The binder covers a face of the target built mostly from strands and loops, where a hydrophobic patch is edged by charged side chains. The target is a DUF4222 domain-containing protein from Enterobacterales, and the binder is an antibody Fv. Every structure and binding effect here is computed, and none has been measured.

Target: MFDMNDYPCPRQSYKDDRGTLVTIISVEERRVVFMRDGYPYPCIRPMYNFLAKFKKIAEEEGQPSR

Starting design: VH: QVQLQESGPGLVKPSETLSLTCTVSGGSISSSIYLWGWIRQPPGKGLEWIGSILGTDYTFYNPSLKSRVTISVDTSKNQFSLKMNSMTAADTAVYYCARIKAQEIDDDDDGSQLFMDYWGQGTLVTVSS VL: QSALTQPPSVSGAPGQRVAISCTGSSASSGDSSPVHWYQQLPRTAPKLLIYGNSKRASGVPDRFSGSQSGTSASLVITGLQPEDEADYFCQSYDTSLKADVFGTGTKVTVL

Modelled complex:
């Protein structure tokens, strides 16, 4: 079942099963564009392929801005 | 179909700055899933990747050229541009613009590598004193 | 200096098989980078032929095939045709140079 919290969004961090960190740049035409830590160029994968390889990193909950 | 066309001067004096523009038709340069790049070929020689841009913000340059190369986008004109400072005779080449796509794969290969699926016709730039 | 090395030329008669090697002078850091191939007909821009080691671009005949093993890749043309006379370039990402690199190029001559 689809959930907006599972949909990649810009600036989110994900990691693969080897612990490689990636940062989402954009999502378009069901493709995820992201930067891999340690790689100097963008990567582009179909959404299903990205979600099969990468898991979202839980973000630390901060205090509300005032 | 996406089409790319280079424009700019064919002759540049040594030490001056090359400025080239690539006009894109049949597609939008503001797409976030394609990169737009420049490649050059000295006469009778091989190809050299100069650099590429994703969107308006993310530039990737060949480290051997990075100190003198700037790539930019004008979304209102559907164009991207190359500036290369301090031109010398060694920079004489045909300059191509290209659309860059990532390989899409569905297995465990590291297949998010970039390739040029559409090329402009090329424009000869001669550096002569 | 790391580069993708190709033989300067290969030749064959119509209908024959030719193979073009593409060899890196330095190994990848344990990750094999896919190799892409371009055909450049005389006095024209390059055109994508093979991507991701072995996938043919749209409209490319199945007599063109590609493969990769380690730091070496190969483009094979079977049933060689006169219109295959061109320069062929491989391309991949070089981790030591941190750049996309093209091979030195191979001229295919049809006898």
């Amino acid at each position: 079942m689809f959930d907006m919290n599972d949909y990649p969004c810009p600036r989110q961090s994900y990691k693969d099963d080897r612990g490689t960190l990636v940062t989402i740049i954009s999502v378009e035409e069901r493709r995820v564009v992201f930067m891999r830590d340690g790689y100097p160029y963008p990567c582009i994968r179909p959404m299903y392929n990205f979600l099969a390889k990468f898991k979202k990193i839980a973000e630390e909950e901060g205090q509300p801005s005032r | 179909q996406v089409q790319l066309q280079e424009s700019g001067p064919g002759l540049v004096k040594p030490s001056e700055t090359l400025s080239l523009t690539c006009t894109v038709s049949g597609g939008s340069i503001s797409s976030s899933i394609y990169l737009w790049g420049w490649i050059r070929q000295p006469p009778g020689k091989g190809l050299e990747w100069i650099g590429s841009i994703l969107g308006t913000d993310y530039t990737f340059y060949n480290p051997s050229l990075k100190s003198r190369v700037t790539i930019s986008v004008d979304t209102s004109k559907n164009q991207f541009s190359l500036k290369m400072n301090s031109m010398t005779a060694a920079d004489t080449a045909v300059y191509y613009c290209a659309r860059i796509k990532a390989q899409e794969i569905d297995d465990d290969d590291d297949g998010s590598q970039l390739f040029m699926d559409y090329w402009g016709q090329g424009t000869l730039v001669t550096v002569s004193s | 200096q790391s580069a993708l090395t190709q033989p300067p030329s290969v030749s064959g008669a119509p209908g024959q098989r030719v193979a073009i090697s593409c060899t890196g002078s330095s190994a990848s850091s344990g990750d094999s980078s896919p190799v892409h191939w371009y055909q450049q007909l005389p006095r024209t821009a390059p055109k994508l032929l093979i991507y991701g080691n072995s996938k043919r671009a749209s409209g490319v005949p199945d007599r063109f095939s590609g493969s990769q093993s380690g730091t070496s890749a190969s483009l094979v043309i079977t049933g060689l045709q006169p219109e295959d006379e061109a320069d062929y370039f491989c391309q991949s990402y070089d981790t030591s140079l941190k750049a996309d690199v093209f091979g030195t190029g191979t001229k295919v001559t049809v006898l």

Numbering is sequential along each chain. Binder residues are marked HC (heavy chain) or LC (light chain), and unmarked residues are the target's. Each mutant is built on and compared with the current lead, initially the starting design.

What does HC I105->W/L114->I do, given that these CDR-H3 residues rest against R45 and Y41, respectively?

Predicted binding stays about the same. The tryptophan only grazes R45 and N49, so its bulk seems to go unused, while the isoleucine keeps the Y41 contact.

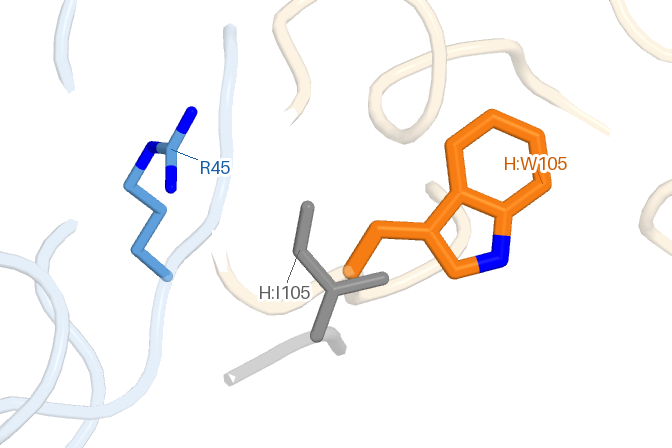
HC I105->W beside R45, with the old side chain gray, the new one orange and target residues blue. Here and below, any dashes link polar atoms that lie close in one sampled model; some don't hold up in repeat predictions, and the text doesn't count them.

HC E104 forms a salt bridge with R31 and touches P46, while HC D106 brushes Y48 and N49. What follows from HC E104->H/D106->S?

There is little difference in predicted binding. The histidine keeps only P46, and the serine skims R45. The lost salt bridge may be worth little, as is common for exposed ion pairs.

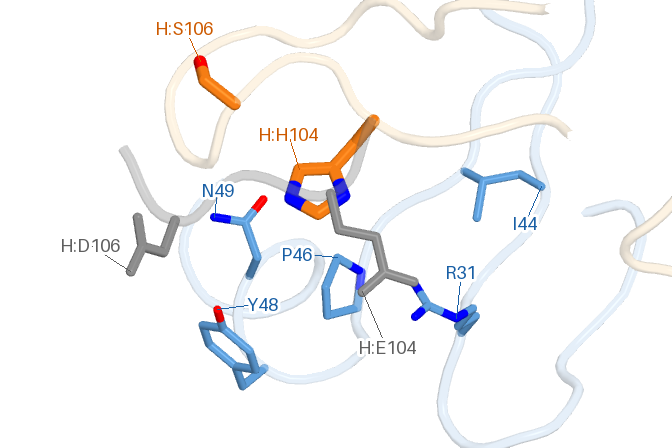
HC E104->H/D106->S with R31, P46, Y48 and N49.

How does HC S32->R/D106->S fare, when HC S32 in CDR-H1 hydrogen-bonds to S26 and E28, and HC D106 is peripheral?

Predicted binding holds level. The arginine lies against S26 and retains the backbone hydrogen bond to E28, which may be enough here. The new serine hardly reaches N49.

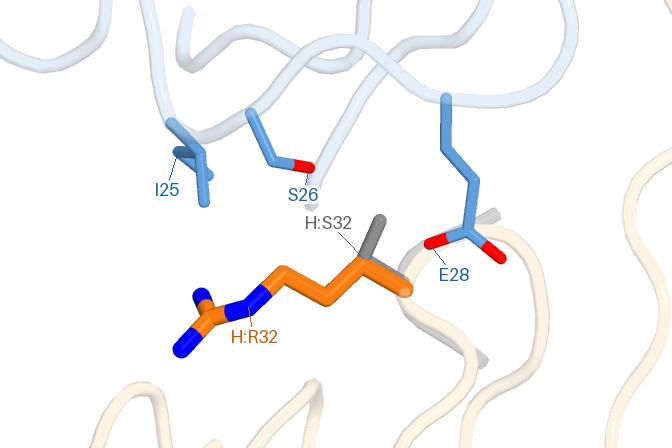
HC S32->R with I25, S26 and E28.

Also in CDR-H1, HC S31 hydrogen-bonds to E28 and HC L35 sits against P42. What about HC S31->N/L35->A?

Predicted binding is weaker. The mutant cannot be placed reliably, so its contacts are unknown. Alanine might leave a gap over P42, but either change could be responsible.

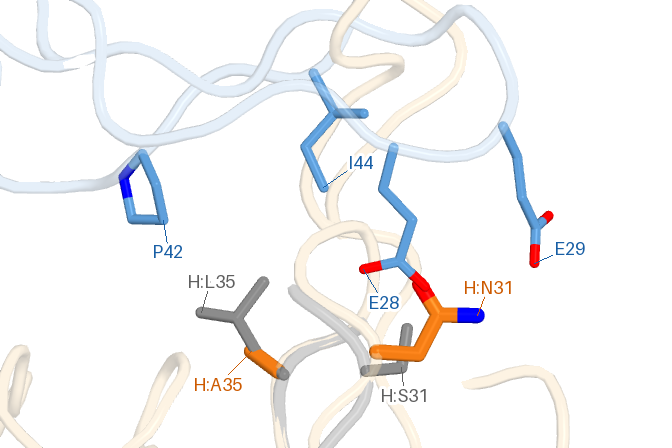
HC L35->A/S31->N laid onto the earlier design's pose, with E28, E29, P42 and I44.

HC I105 leans on R45, which HC D109 just reaches. What comes of HC I105->T/D109->K?

The mutant matches the current lead in predicted binding. The threonine brushes R45 and N49, and the lysine finds no lasting partner. Neither original side chain appears essential.

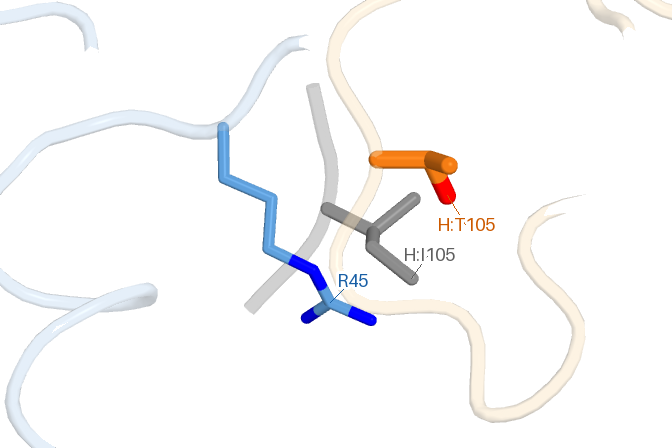
HC I105->T beside R45.

What happens with HC D106->S/LC D31->K, where the first aspartate skims Y48 and N49 and the second, in CDR-L1, has no stable contact?

Predicted binding is essentially unchanged. The serine's backbone hydrogen-bonds to N49, while the lysine brings a positive charge near R18. The effects may cancel, or both may be small.

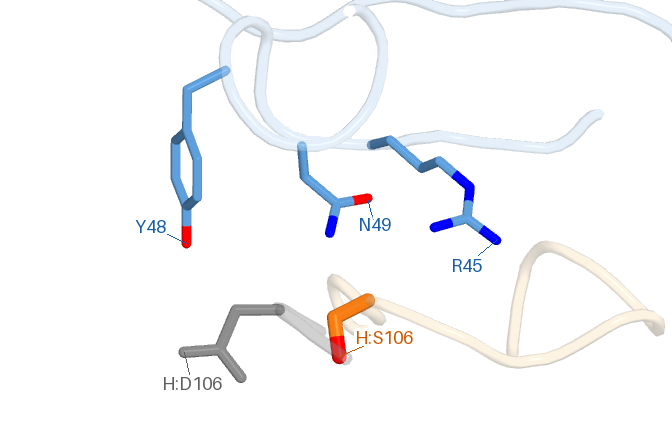
HC D106->S with R45, Y48 and N49.

HC S112 touches C43, and HC L114 touches Y41. How does HC S112->T/L114->S compare?

It makes no clear difference to predicted binding. The threonine only grazes Y39, and the serine still meets Y41, suggesting that HC 114 need not be large.

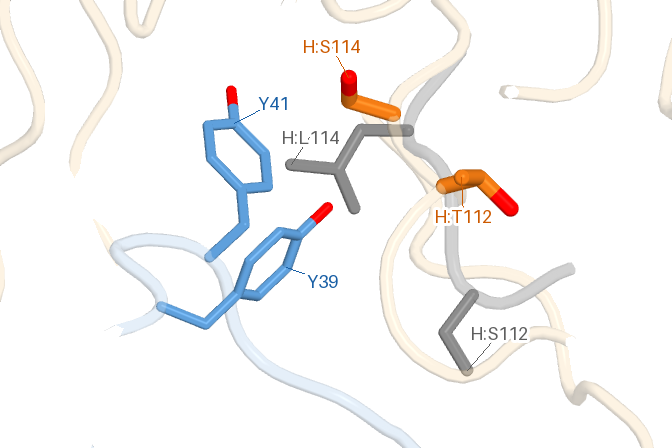
HC S112->T/L114->S with Y39 and Y41, the old binder laid onto the new pose.

Within CDR-H3, HC D109 brushes R45 and HC G111 makes no steady contact. What does HC D109->S/G111->V bring?

Predicted binding is stronger, and this mutant becomes the current lead. The valine nestles against Y39 and C43, the serine's backbone hydrogen-bonds to R45, and HC I105 gains a backbone-to-backbone bond with I44. Valine plausibly covers hydrophobic surface and stiffens the loop, though the two changes cannot be separated.

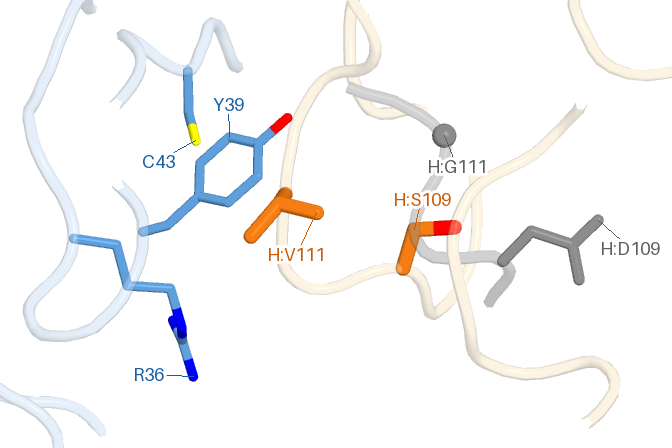
HC G111->V/D109->S with R36, Y39 and C43, the old binder laid onto the new pose.

What is the effect of HC A102->I/E104->Y, with the alanine touching I44 and the glutamate contacting R31 and P46?

The pair gives stronger predicted binding and is carried forward. The isoleucine spans P42, C43 and I44. The tyrosine lies along R45, P46 and N49 and hydrogen-bonds to N49, as HC D107 now does too. Broader packing probably outweighs the loss of the R31 salt bridge and of HC I105's contacts with I44 and R45.

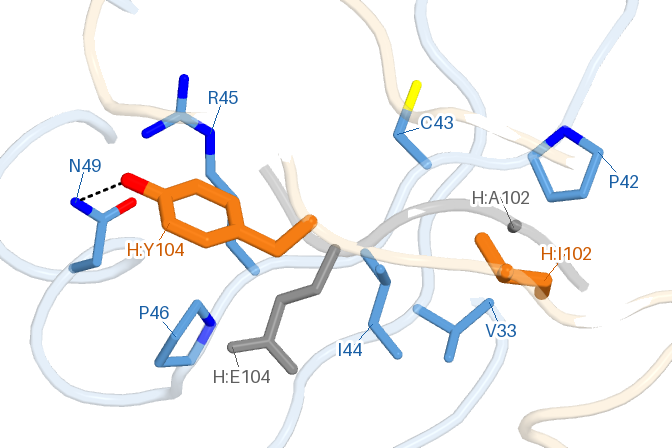
HC E104->Y/A102->I with P42, I44, R45, P46 and N49.

In the current lead, HC S112 touches C43 and hydrogen-bonds to the I44 backbone, while HC L35 rests on P42. Where does HC L35->V/S112->V leave things?

Predicted binding is much weaker. The valine at HC 35 loses P42, and the one at HC 112 keeps C43 but has no hydroxyl for I44. HC V111 and LC Y93 also lose Y39, although LC D100 gains a hydrogen bond to Y41. Both changes may disturb the center of the interface.

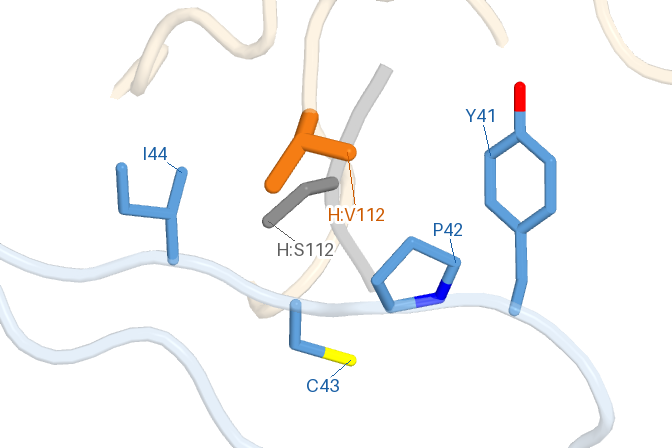
HC S112->V with Y41, P42, C43 and I44.

And HC D106->T/S112->T, which replaces an aspartate grazing R45 and the serine bonded to I44?

This mutant has far weaker predicted binding. HC T106 makes no stable contact. HC T112 meets Y41 and bonds to the backbone of P42 instead, while HC Y104 and HC D107 lose N49. Threonine was tolerated at HC 112 earlier, so the remodelled loop may now depend on serine's exact fit.

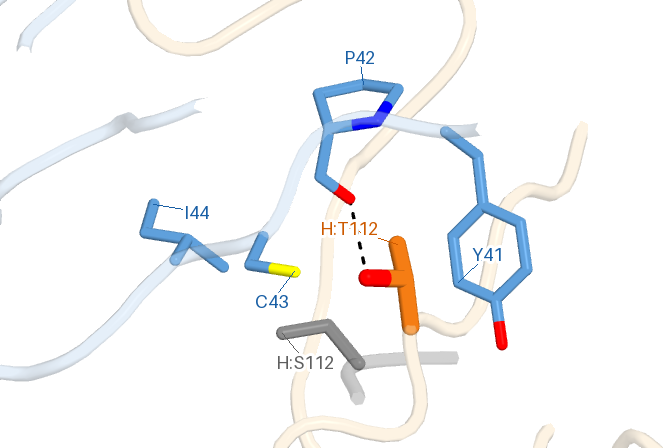
HC S112->T with Y41, P42, C43 and I44.

HC Y104 lines R45, P46 and N49, and HC S112 holds C43 and I44. What results from HC Y104->H/S112->I?

Again, predicted binding is much weaker. The histidine touches I44 and R45, and the isoleucine touches Y41 and C43. Contacts with Y39 and N49 are lost, though HC D110 gains a salt bridge with R45. The common thread of these large losses is a branched residue at HC 112 without the I44 bond, but no mutant isolates that change.

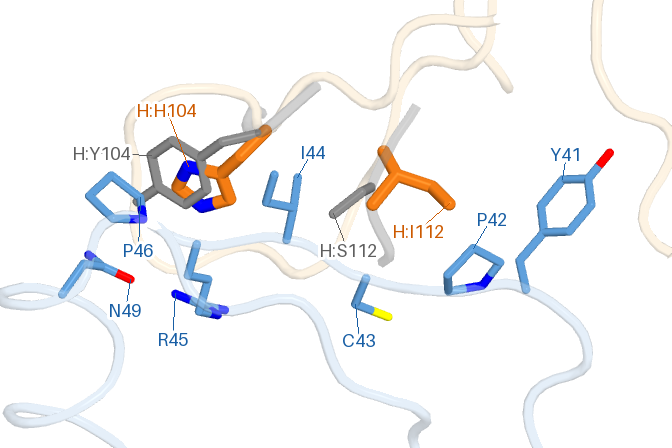
HC Y104->H/S112->I with Y41, C43, I44, R45 and N49.

What does HC D106->A/D107->T do, when HC D106 skims R45 and HC D107 hydrogen-bonds to N49 and, through its backbone, to R45?

Weaker binding is predicted. The alanine has no steady partner, and the threonine keeps only the R45 bond. HC S109 loses its bond to R45, HC D110 its salt bridge with R36, and HC S112 its contact with C43. Despite some new contacts elsewhere, the loop seems to settle less favorably.

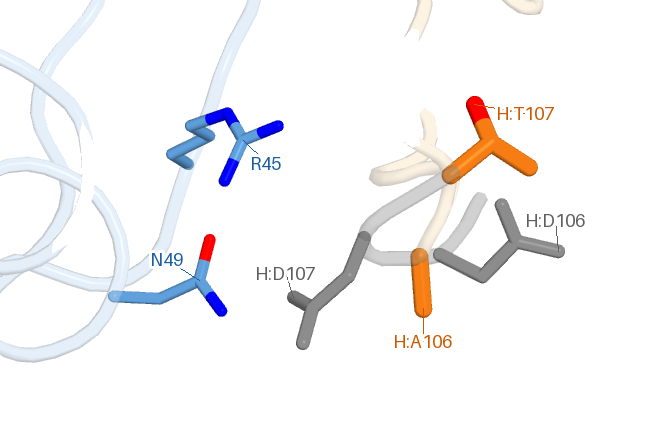
HC D107->T/D106->A with R45 and N49.

HC I33 in CDR-H1 touches E28 and I44, while LC K98 in CDR-L3 brushes P40 and Y41. How does HC I33->T/LC K98->G turn out?

Predicted binding hardly moves. The threonine keeps I44 but not E28, the glycine grazes P40, and LC D100 gains a hydrogen bond to Y41. Small losses and gains may balance.

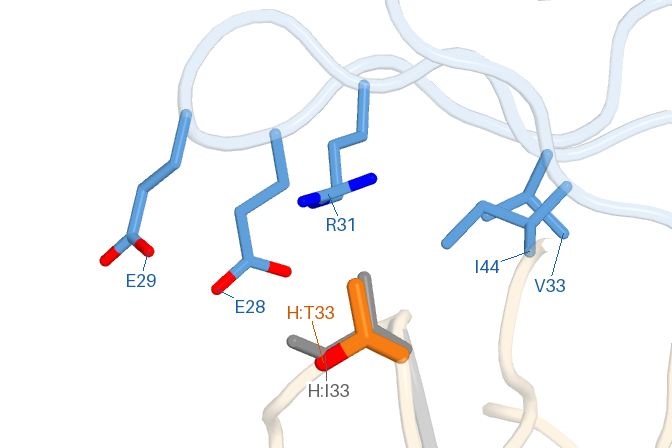
HC I33->T with E28, R31, V33 and I44.

What about HC I33->L/Y104->I, replacing the isoleucine against E28 and I44 and the tyrosine along R45, P46 and N49?

Predicted binding is stronger, making this the current lead. The leucine reaches E28, E29 and R31, perhaps fitting against the nonpolar stems of these charged side chains. HC I104 touches only R45, and the hydrogen bonds from HC 104 and HC D107 to N49 are lost, so the contacts explain the gain only partly.

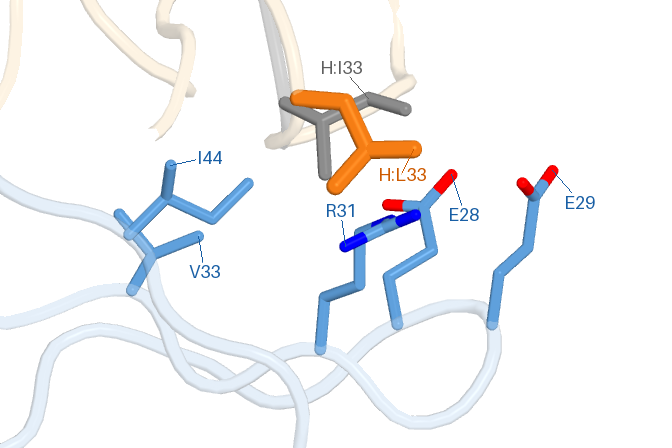
HC I33->L with E28, E29, R31 and I44.

In CDR-H3, HC Q103 just reaches I44 and HC F115 has no stable target contact. What follows from HC Q103->G/F115->A?

The result is far weaker predicted binding. The new residues touch the target as little as the old ones. Elsewhere, HC S32 loses a hydrogen bond to E28 and HC S112 loses C43, while HC I104 gains R31 and P46. The removed side chains may brace the loop from within.

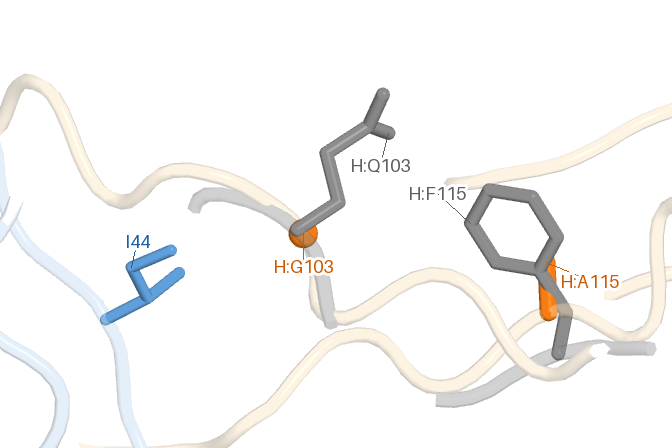
HC Q103->G/F115->A near I44.

HC Y58 in CDR-H2 rests on I25, and HC D108 forms a salt bridge with K53. What comes of HC Y58->F/D108->L?

Predicted binding is about equal to the current lead's. The phenylalanine keeps I25, and the leucine merely brushes R45 and K53. Both the hydroxyl and the salt bridge appear dispensable.

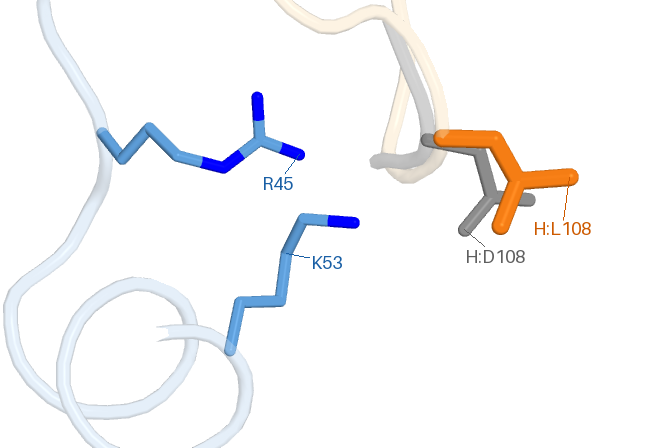
HC D108->L with R45 and K53.

How does HC Y58->R/LC A99->R fare, with the tyrosine against I25 and the CDR-L3 alanine grazing Y41?

No real shift in predicted binding appears. HC R58 still lies on I25, probably through its aliphatic stem, and LC R99 only skims Y41. New CDR-H3 contacts with R36, N49 and K53 bring no evident benefit.

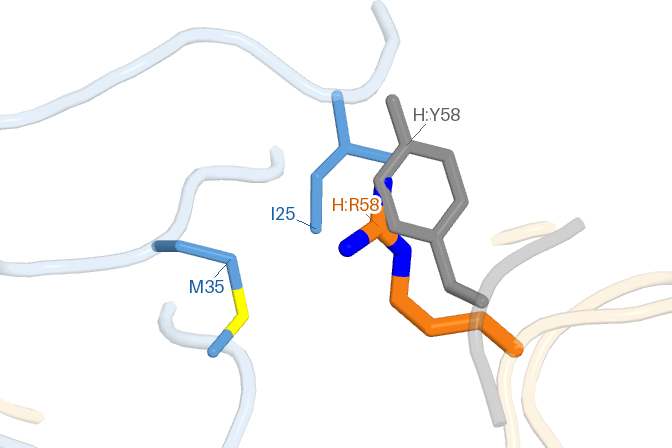
HC Y58->R with I25 and M35.

The best design overall carries HC I33->L/A102->I/E104->I/D109->S/G111->V, and its predicted binding is far stronger than the starting design's.

Final design: VH: QVQLQESGPGLVKPSETLSLTCTVSGGSISSSLYLWGWIRQPPGKGLEWIGSILGTDYTFYNPSLKSRVTISVDTSKNQFSLKMNSMTAADTAVYYCARIKIQIIDDDSDVSQLFMDYWGQGTLVTVSS VL: QSALTQPPSVSGAPGQRVAISCTGSSASSGDSSPVHWYQQLPRTAPKLLIYGNSKRASGVPDRFSGSQSGTSASLVITGLQPEDEADYFCQSYDTSLKADVFGTGTKVTVL

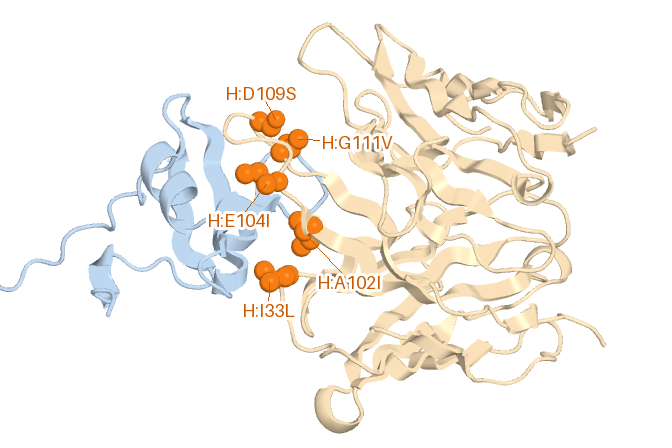
The final complex, with the target pale blue, the binder pale orange and side chains that differ from the start as orange spheres.

The predictions favor a binder that covers the target from Y39 to R45. Hydrophobic side chains suit this stretch: HC V111 on Y39, HC I102 across P42 to I44, HC L35, HC L54 and HC F60 around P42, and LC Y93 against Y39 to Y41. They also favor a small serine at HC 112 bonded to the I44 backbone, and CDR-H3 backbone bonds to R45. At the edge, HC S31 and HC S32 hydrogen-bond to E28, with leucine at HC 33 and isoleucine at HC 104 completing the preferred combination. Salt bridges to R31 and K53 appear optional.

Since all changes came in pairs, the cautions are inferences. The predictions argue against shortening HC L35, putting a branched residue at HC 112 in the remodelled loop, replacing HC D106 and HC D107 together, or stripping the side chains from HC Q103 and HC F115.